# Substitutions in a minibinder against deoxycytidine triphosphate deaminase

The target was deoxycytidine triphosphate deaminase from Campylobacterales.

Target sequence: MVLGFSELKDIAPKHITCLNDNNIRGSSIDLSLSEEAKIIKHARDINLFEDNIDKTTIDNMYETINLARGYPLKPQTFLYTSTCEHVTIPIDKCGLILPRSTFARLGLILPMSLYANPGYKGHLPIIIFNASPCTITIPPYIRIAQLLLLEVKGDAQPYNSFEDSKYHDESKLTSPSFNDSEIGEILEKL

Starting binder sequence: SSYEKAYAKWQRAVVAMRKNQLDDLKKLAAEFPGNKKIQGLRKDAEAAYNAYADAFEKDKKTGDFDTSTVLMRAAREALLKAFKEVIDNQ

Here is the predicted structure of the unmutated complex.
Amino acid sequence: MVLGFSELKDIAPKHITCLNDNNIRGSSIDLSLSEEAKIIKHARDINLFEDNIDKTTIDNMYETINLARGYPLKPQTFLYTSTCEHVTIPIDKCGLILPRSTFARLGLILPMSLYANPGYKGHLPIIIFNASPCTITIPPYIRIAQLLLLEVKGDAQPYNSFEDSKYHDESKLTSPSFNDSEIGEILEKL
Amino acid sequence: SSYEKAYAKWQRAVVAMRKNQLDDLKKLAAEFPGNKKIQGLRKDAEAAYNAYADAFEKDKKTGDFDTSTVLMRAAREALLKAFKEVIDNQ
Repeated sequence: MVLGFSELKDIAPKHITCLNDNNIRGSSIDLSLSEEAKIIKHARDINLFEDNIDKTTIDNMYETINLARGYPLKPQTFLYTSTCEHVTIPIDKCGLILPRSTFARLGLILPMSLYANPGYKGHLPIIIFNASPCTITIPPYIRIAQLLLLEVKGDAQPYNSFEDSKYHDESKLTSPSFNDSEIGEILEKL
Repeated sequence: SSYEKAYAKWQRAVVAMRKNQLDDLKKLAAEFPGNKKIQGLRKDAEAAYNAYADAFEKDKKTGDFDTSTVLMRAAREALLKAFKEVIDNQ
């Protein structure tokens, strides 16, 4: 069951920071774009057959930029950022992060994972890809996405209860993590 | 320039948004009157908002928005820190 307006009004102050009342909609919560972002500045080829890609190498591919004055996002490029809001997903719920029609109609795609696990705690990652033929200047704090909260039927396994959990309590924008035990396990079995 | 007019209008909306967030924080923090950490962080967020709002009014007159642009982020960070503490105590 998706949480409706009254449930969202009750729960949001306990779980979402700095939320404007107008962000709470009929069955969703609008989330605002942060002012800090990353772009790929020093592209490097990544080989996923490797089981341990150095985090420093990945971090060095990215440059931190500031959206406070707007950022001219060129066609065929992406912007890695996050929500202003810090979100704690209740352990008995999950979240869906959906694009808003206005930005989708401009040709802005949100290609990140749209699922927020039960017990997730942090800012939500927002990746914006400009699929349009136009440069689009991205201001901070626009309501870039909407969050749905869904009741999990039965037993929900909290996000941080899995040994290989990533990105828990993301207080700051982080580069992708490639310390994924699945690839290492596959290579060990060969 | 048209950009500078649009940016000033956008910052006006952000000032209003930060004021609404501060008002909400004050309501939540009032439920914890004896919690010195919450009350300290709420006071810090109020001071950061006031500094931001004052800088914006001055920058509007000069047409140079560098100061208010920096304080815009500082106000958000102070509000975020206070809200997180309130939520952690609920």

Every structure and binding outcome described here came from computation, and none from measurement.

1. The first candidate, with arginine in place of the binder's Leu79, showed a large loss in predicted affinity. Leu79, in helix 3, had only grazed target Cys18, and the variant could not be placed reliably on the target. The contacts did not explain the loss, though the charge may have disturbed the binder's own packing. The starting design remained the parent sequence, the best so far and the basis for the next candidate.

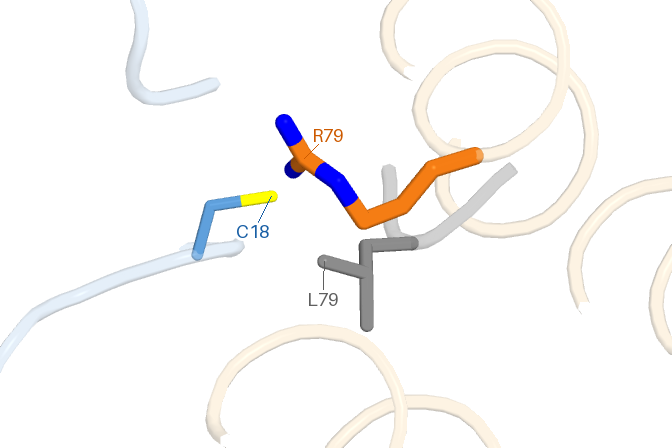
Arginine (orange) in place of the binder's Leu79 (gray), with target Cys18 in blue. Only one of the repeated predictions is pictured each time, with dashes for its possible hydrogen bonds; the text goes by what most predictions agree on, which may be fewer bonds.

2. The candidate with phenylalanine in place of Arg73, set against the parent sequence, was predicted to bind about equally well. This helix 3 arginine had formed salt bridges with target Glu35 and Glu36, whereas the ring lay against target Glu35, Asn66 and Ala68. Binder Arg76 also lost contact with target Cys84. The new packing may have offset the lost charge pairs, and the substitution was not kept.

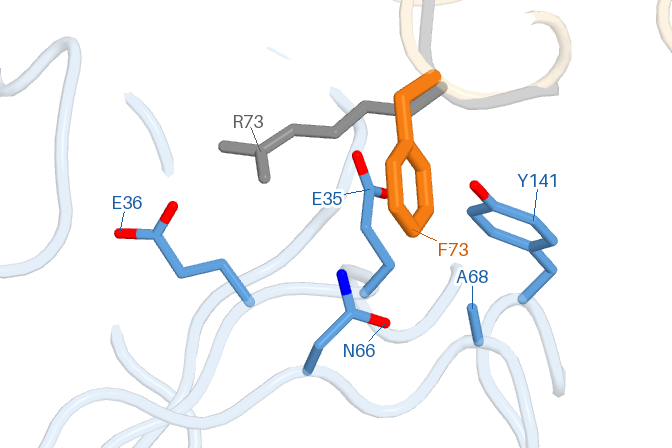
Phenylalanine in place of Arg73, with target Glu35, Glu36, Asn66 and Ala68.

3. With lysine in place of Glu77, the parent sequence became a far stronger binder in the prediction. Glu77, in helix 3, had held a negative charge close to target Glu35. The lysine only brushed target Glu36, while binder Arg73 gained packing against target Asn66 and Ala68. Relief of repulsion beside this acidic patch seemed the likeliest cause, and the candidate became the parent sequence.

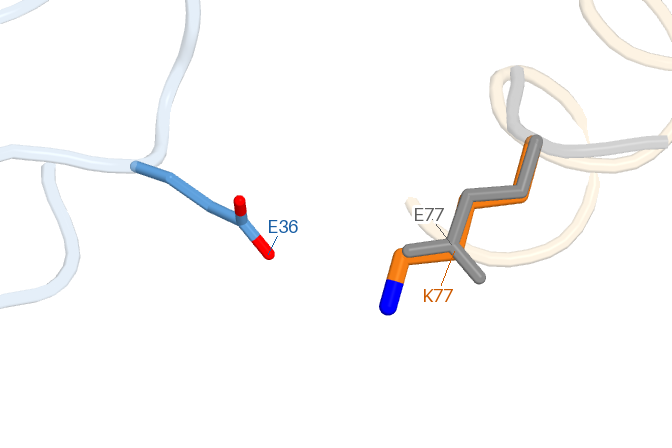
Lysine in place of Glu77, with target Glu36.

4. In the modelled complex, glutamate in place of Arg76 reduced affinity. The helix 3 arginine had paired with target Glu35 and rested against target Cys84 and Tyr141. Glutamate still touched Tyr141 and added a hydrogen bond to it, but brought a like charge near Glu35. Binder Arg73 also lost its salt bridge and some packing. The acidic patch again appeared to repel a carboxylate, and Arg76 was retained.

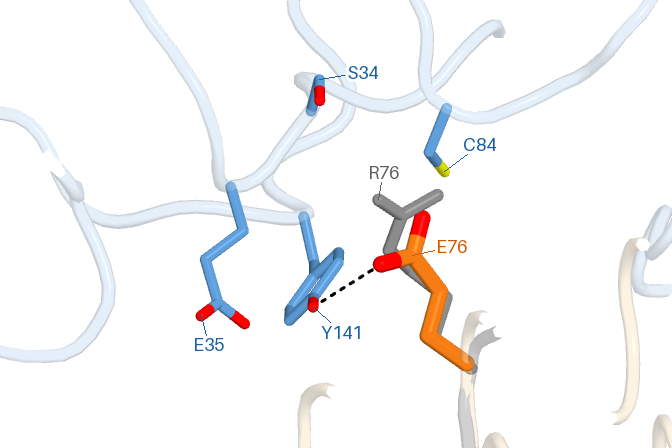
Glutamate in place of Arg76, with target Glu35, Cys84 and Tyr141.

5. With phenylalanine in place of Trp10 and valine in place of Arg73, binding was expected to increase relative to the parent sequence. In helix 1, the smaller ring covered target Pro140 and Tyr141, as tryptophan had. Valine still touched target Glu35 but gave up the salt bridge and the contacts with target Asn66 and Ala68. The contacts offered no clear reason for the gain, and neither substitution could be credited alone. Both were carried forward.

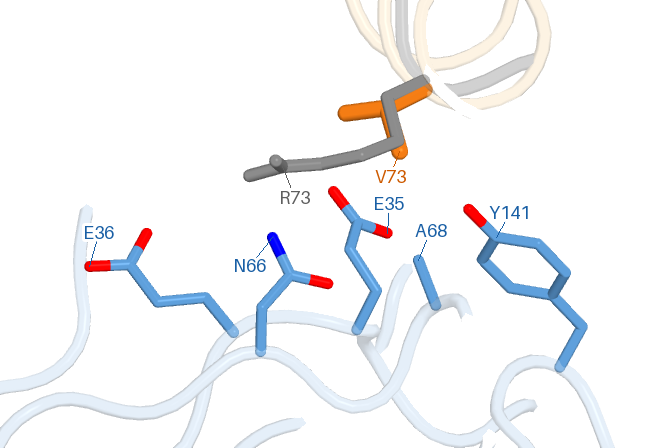
Valine in place of Arg73, with target Glu35, Glu36, Asn66 and Ala68.

6. The candidate with asparagine in place of Asp24 showed a gain in predicted affinity. Asp24, in helix 1, had scarcely reached target Leu19, whereas asparagine formed hydrogen bonds to that residue's backbone and to target Asp21. Nearby, binder Asn20 and the backbone of binder Met17 gained hydrogen bonds to the target's Asn20. Unlike a carboxylate, an amide can donate hydrogen bonds, which probably suited a site beside an aspartate. This candidate became the parent sequence.

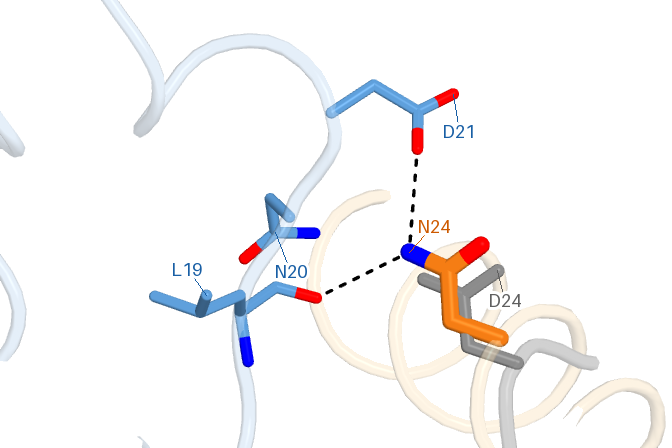
Asparagine in place of Asp24, with target Leu19, Asn20 and Asp21.

7. The candidate with aspartate in place of Phe10 and tyrosine in place of Phe65 was predicted to be a far weaker binder than the parent sequence. Aspartate gave up the ring's packing against target Pro140 and Tyr141 and only skimmed target Pro139. Position 65, in helix 3, made marginal contact with target Arg69 with either ring. Lost packing at position 10 was a plausible cause, but this pair could not establish it. Neither substitution was kept.

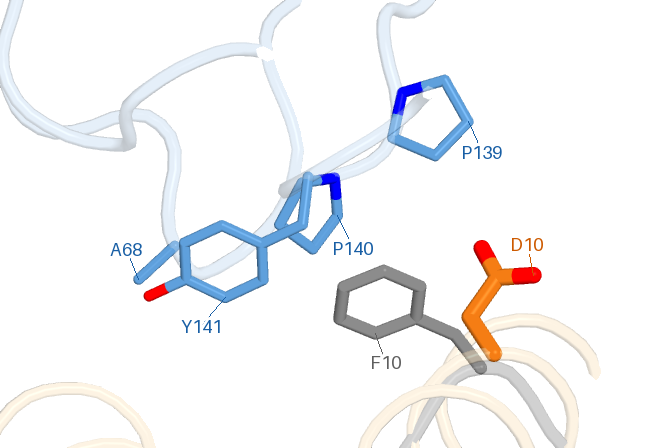
Aspartate in place of Phe10, with target Pro139, Pro140 and Tyr141.

8. Given tryptophan in place of Tyr7 and phenylalanine in place of Leu79, the parent sequence became a weaker binder in the prediction. Tryptophan, in helix 1, still lay against target Ala68 and Arg69 but lacked tyrosine's hydrogen bond to the Ala68 backbone. Phe79, like leucine, hardly met target Cys18. Binder Phe10 also lost contact with target Tyr141, and binder Thr69 traded a hydrogen bond to target Arg69 for contact with Ala68. Either substitution could have been responsible, and both were dropped.

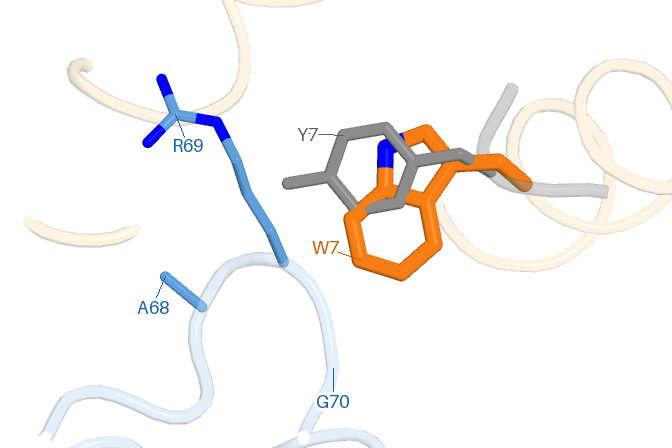
Tryptophan in place of Tyr7, with target Ala68, Arg69 and Gly70.

9. In the modelled complex, phenylalanine in place of Arg18 together with leucine in place of Lys84 was roughly neutral for affinity. Position 18, in helix 1, stayed against target Tyr141. Leu84, in helix 3, kept the contact with target His86 and added one with target Thr17. Possibly offsetting this, binder Phe10 lost contact with Tyr141, and binder Asp88 lost its salt bridge to target Lys121. The parent sequence was unchanged.

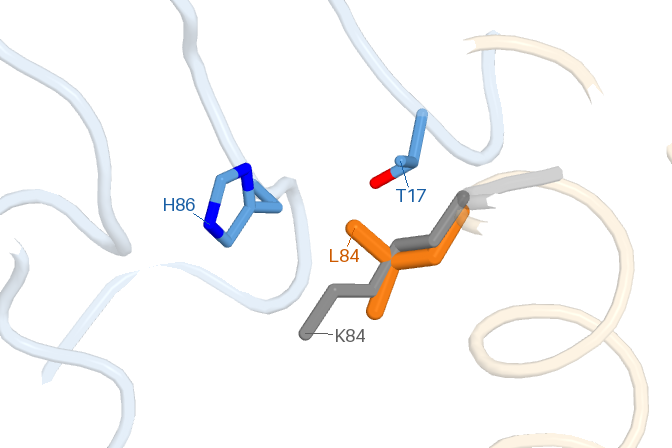
Leucine in place of Lys84, with target Thr17 and His86.

10. With glutamine in place of the binder's Asn20, binding was expected to stay about level with the parent sequence. From helix 1, both amides formed hydrogen bonds to target Asn20 and Asp21. The longer glutamine also leaned on Asp21, and binder Arg18 gained a hydrogen bond to target Tyr141. Either amide apparently served this polar site, and asparagine was retained.

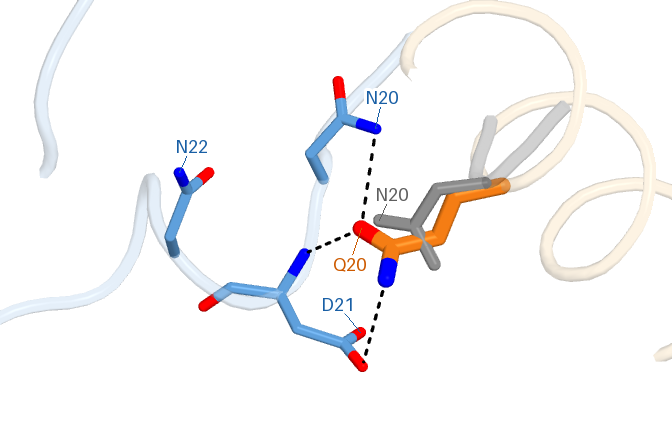
Glutamine in place of binder Asn20, with target Asn20, Asp21 and Asn22.

11. The candidate with lysine in place of Phe83 showed a loss in predicted affinity. The helix 3 ring had covered target Thr17 and Cys18. Lysine kept the Thr17 contact and formed hydrogen bonds to the backbone of target Pro13 and Ile16, but no longer met Cys18. Binder Asn24 also lost its bond to target Leu19. The new bonds probably did not repay the lost packing and the cost of partly burying a charge, and Phe83 stayed.

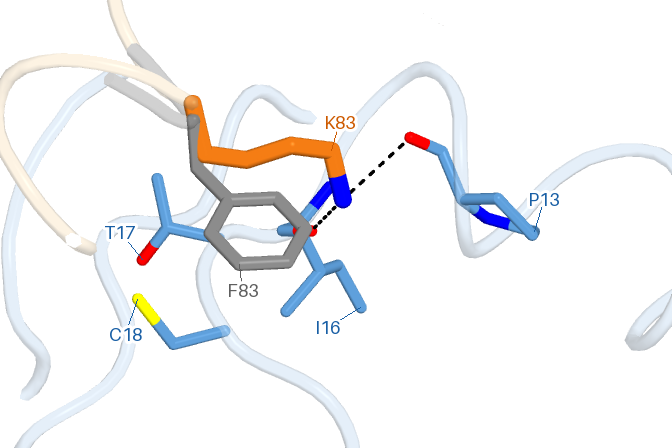
Lysine in place of Phe83, with target Pro13, Ile16, Thr17 and Cys18.

12. The candidate with leucine in place of Thr69, set against the parent sequence, was predicted to be a roughly equivalent binder. Thr69, in helix 3, had touched target Arg69 and formed a hydrogen bond with it. Leucine lost the bond but lay against both target Ala68 and Arg69. The exchange of a polar contact for a nonpolar one appeared even, and it was not carried forward.

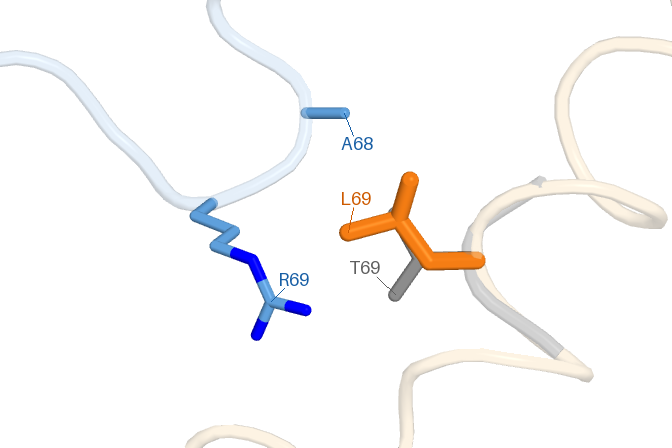
Leucine in place of Thr69, with target Ala68 and Arg69.

13. As a variant of the parent sequence, the candidate with alanine in place of Val14 was computed to bind about as well. Val14, in helix 1, had rested against target Tyr141, whereas alanine made no consistent target contact. That packing seemed dispensable, perhaps because several other binder residues also surrounded Tyr141. Valine was retained.

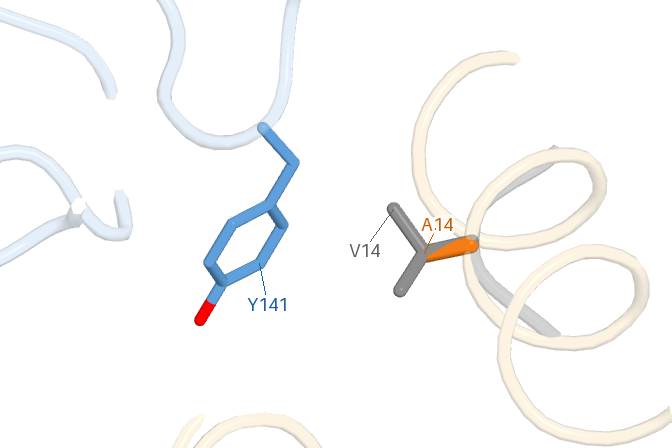
Alanine in place of Val14, with target Tyr141.

14. Lysine in place of Val14 sharply reduced the computed affinity. Whereas valine had sat against target Tyr141, the lysine variant gave no dependable bound structure. Since alanine had been tolerated, loss of the valine contact was an unlikely explanation. More probably, a long, charged side chain could not be accommodated beside the tyrosine ring. The candidate was set aside.

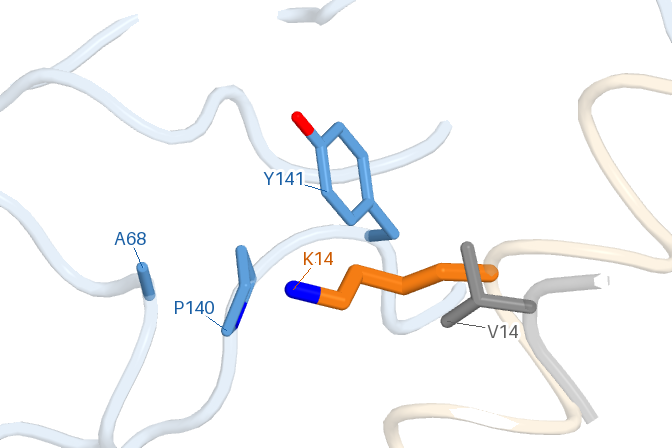
Lysine in place of Val14, with target Ala68, Pro140 and Tyr141.

15. With tyrosine in place of Phe10 and threonine in place of Val14, binding was expected to decrease relative to the parent sequence. Tyr10 no longer touched target Tyr141, instead lying against target Pro139 and Pro140 with a hydrogen bond to the Pro140 backbone. Thr14 kept valine's contact with Tyr141 but brought a hydroxyl into that site. Binder Asp88 lost its salt bridge to target Lys121. This comparison alone could not separate the two substitutions, and neither was kept.

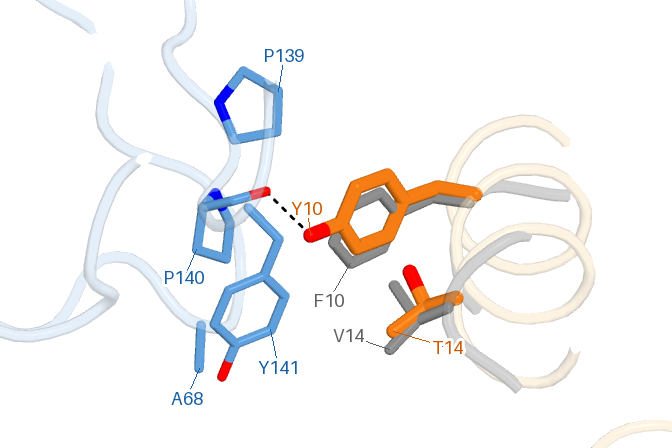
Tyrosine in place of Phe10 and threonine in place of Val14, with target Pro139, Pro140 and Tyr141.

16. The candidate with only tyrosine in place of Phe10 showed essentially no change in predicted affinity. The ring again met target Pro139 and bonded to the backbone of target Pro140, replacing phenylalanine's packing against Pro140 and Tyr141, and binder Asp88 again lost its salt bridge. The loss in candidate 15 therefore pointed to threonine, alone or combined with tyrosine, possibly because its hydroxyl was costly to bury. Phe10 was retained.

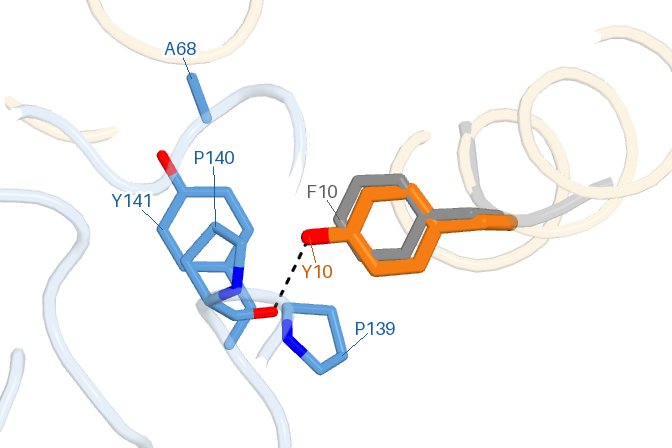
Tyrosine in place of Phe10, with target Pro139, Pro140 and Tyr141.

17. The candidate with only aspartate in place of Phe10 was predicted to be a far weaker binder than the parent sequence. Packing against target Pro140 and Tyr141 gave way to a glancing contact with target Pro139. Binder Lys77 and Asp88 also lost their salt bridges to target Glu36 and Lys121, respectively. Aspartate was thus sufficient for a loss like that of candidate 7, probably because a short, charged group could not cover this largely nonpolar surface. It was not kept.

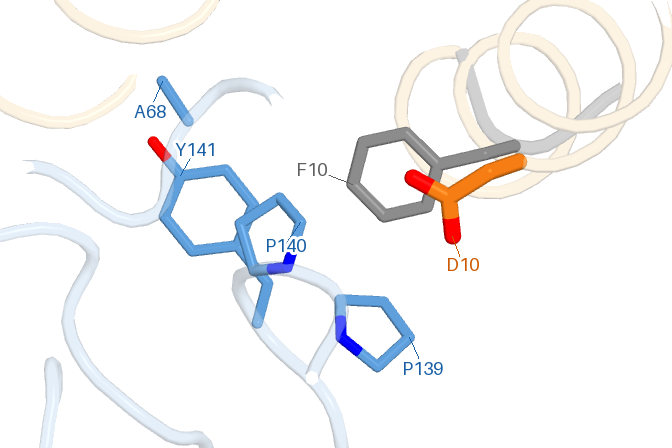
Aspartate in place of Phe10, with target Pro139, Pro140 and Tyr141.

The best design overall was candidate 6, which carried phenylalanine in place of Trp10, asparagine in place of Asp24, valine in place of Arg73 and lysine in place of Glu77. It was predicted to bind far better than the starting design, and its interface was modelled with confidence.

Final binder sequence: SSYEKAYAKFQRAVVAMRKNQLDNLKKLAAEFPGNKKIQGLRKDAEAAYNAYADAFEKDKKTGDFDTSTVLMVAARKALLKAFKEVIDNQ

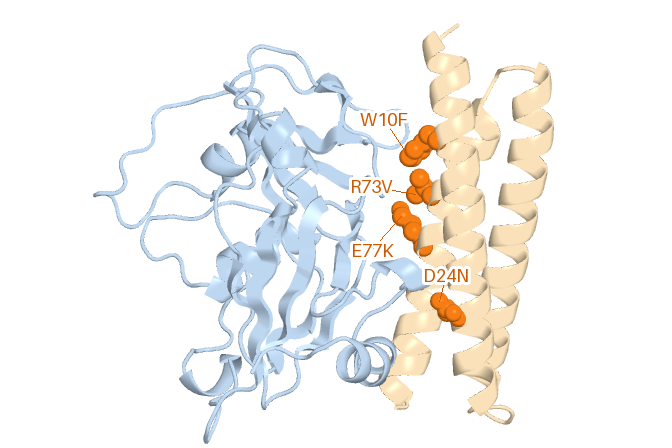
The whole final complex, with the target in pale blue, the binder in pale orange and the side chains that differ from the start as orange spheres.

Along helix 1, the predictions favored an aromatic ring at binder position 10, facing target Pro140 and Tyr141, and a small nonpolar residue, valine or alanine, at position 14. They favored neutral amides at positions 20 and 24, which joined binder Gln21 in hydrogen bonding to the target stretch from Cys18 to Asp21. Binder Tyr7 supplied a hydrogen bond to the backbone of target Ala68, although its value was never isolated.

Along helix 3, the predictions favored arginine at position 76 and lysine at 77, opposite target Glu35 and Glu36, and phenylalanine at 83 over target Thr17 and Cys18. Binder Leu80 and Ile87 extended that nonpolar surface but were not varied. Position 73 did not need a charge, and position 69 accepted threonine or leucine. The choices to avoid, according to the predictions, were acidic residues at positions 10, 24, 76 and 77, positive charges at 14, 79 and 83, and probably even a small polar side chain at 14.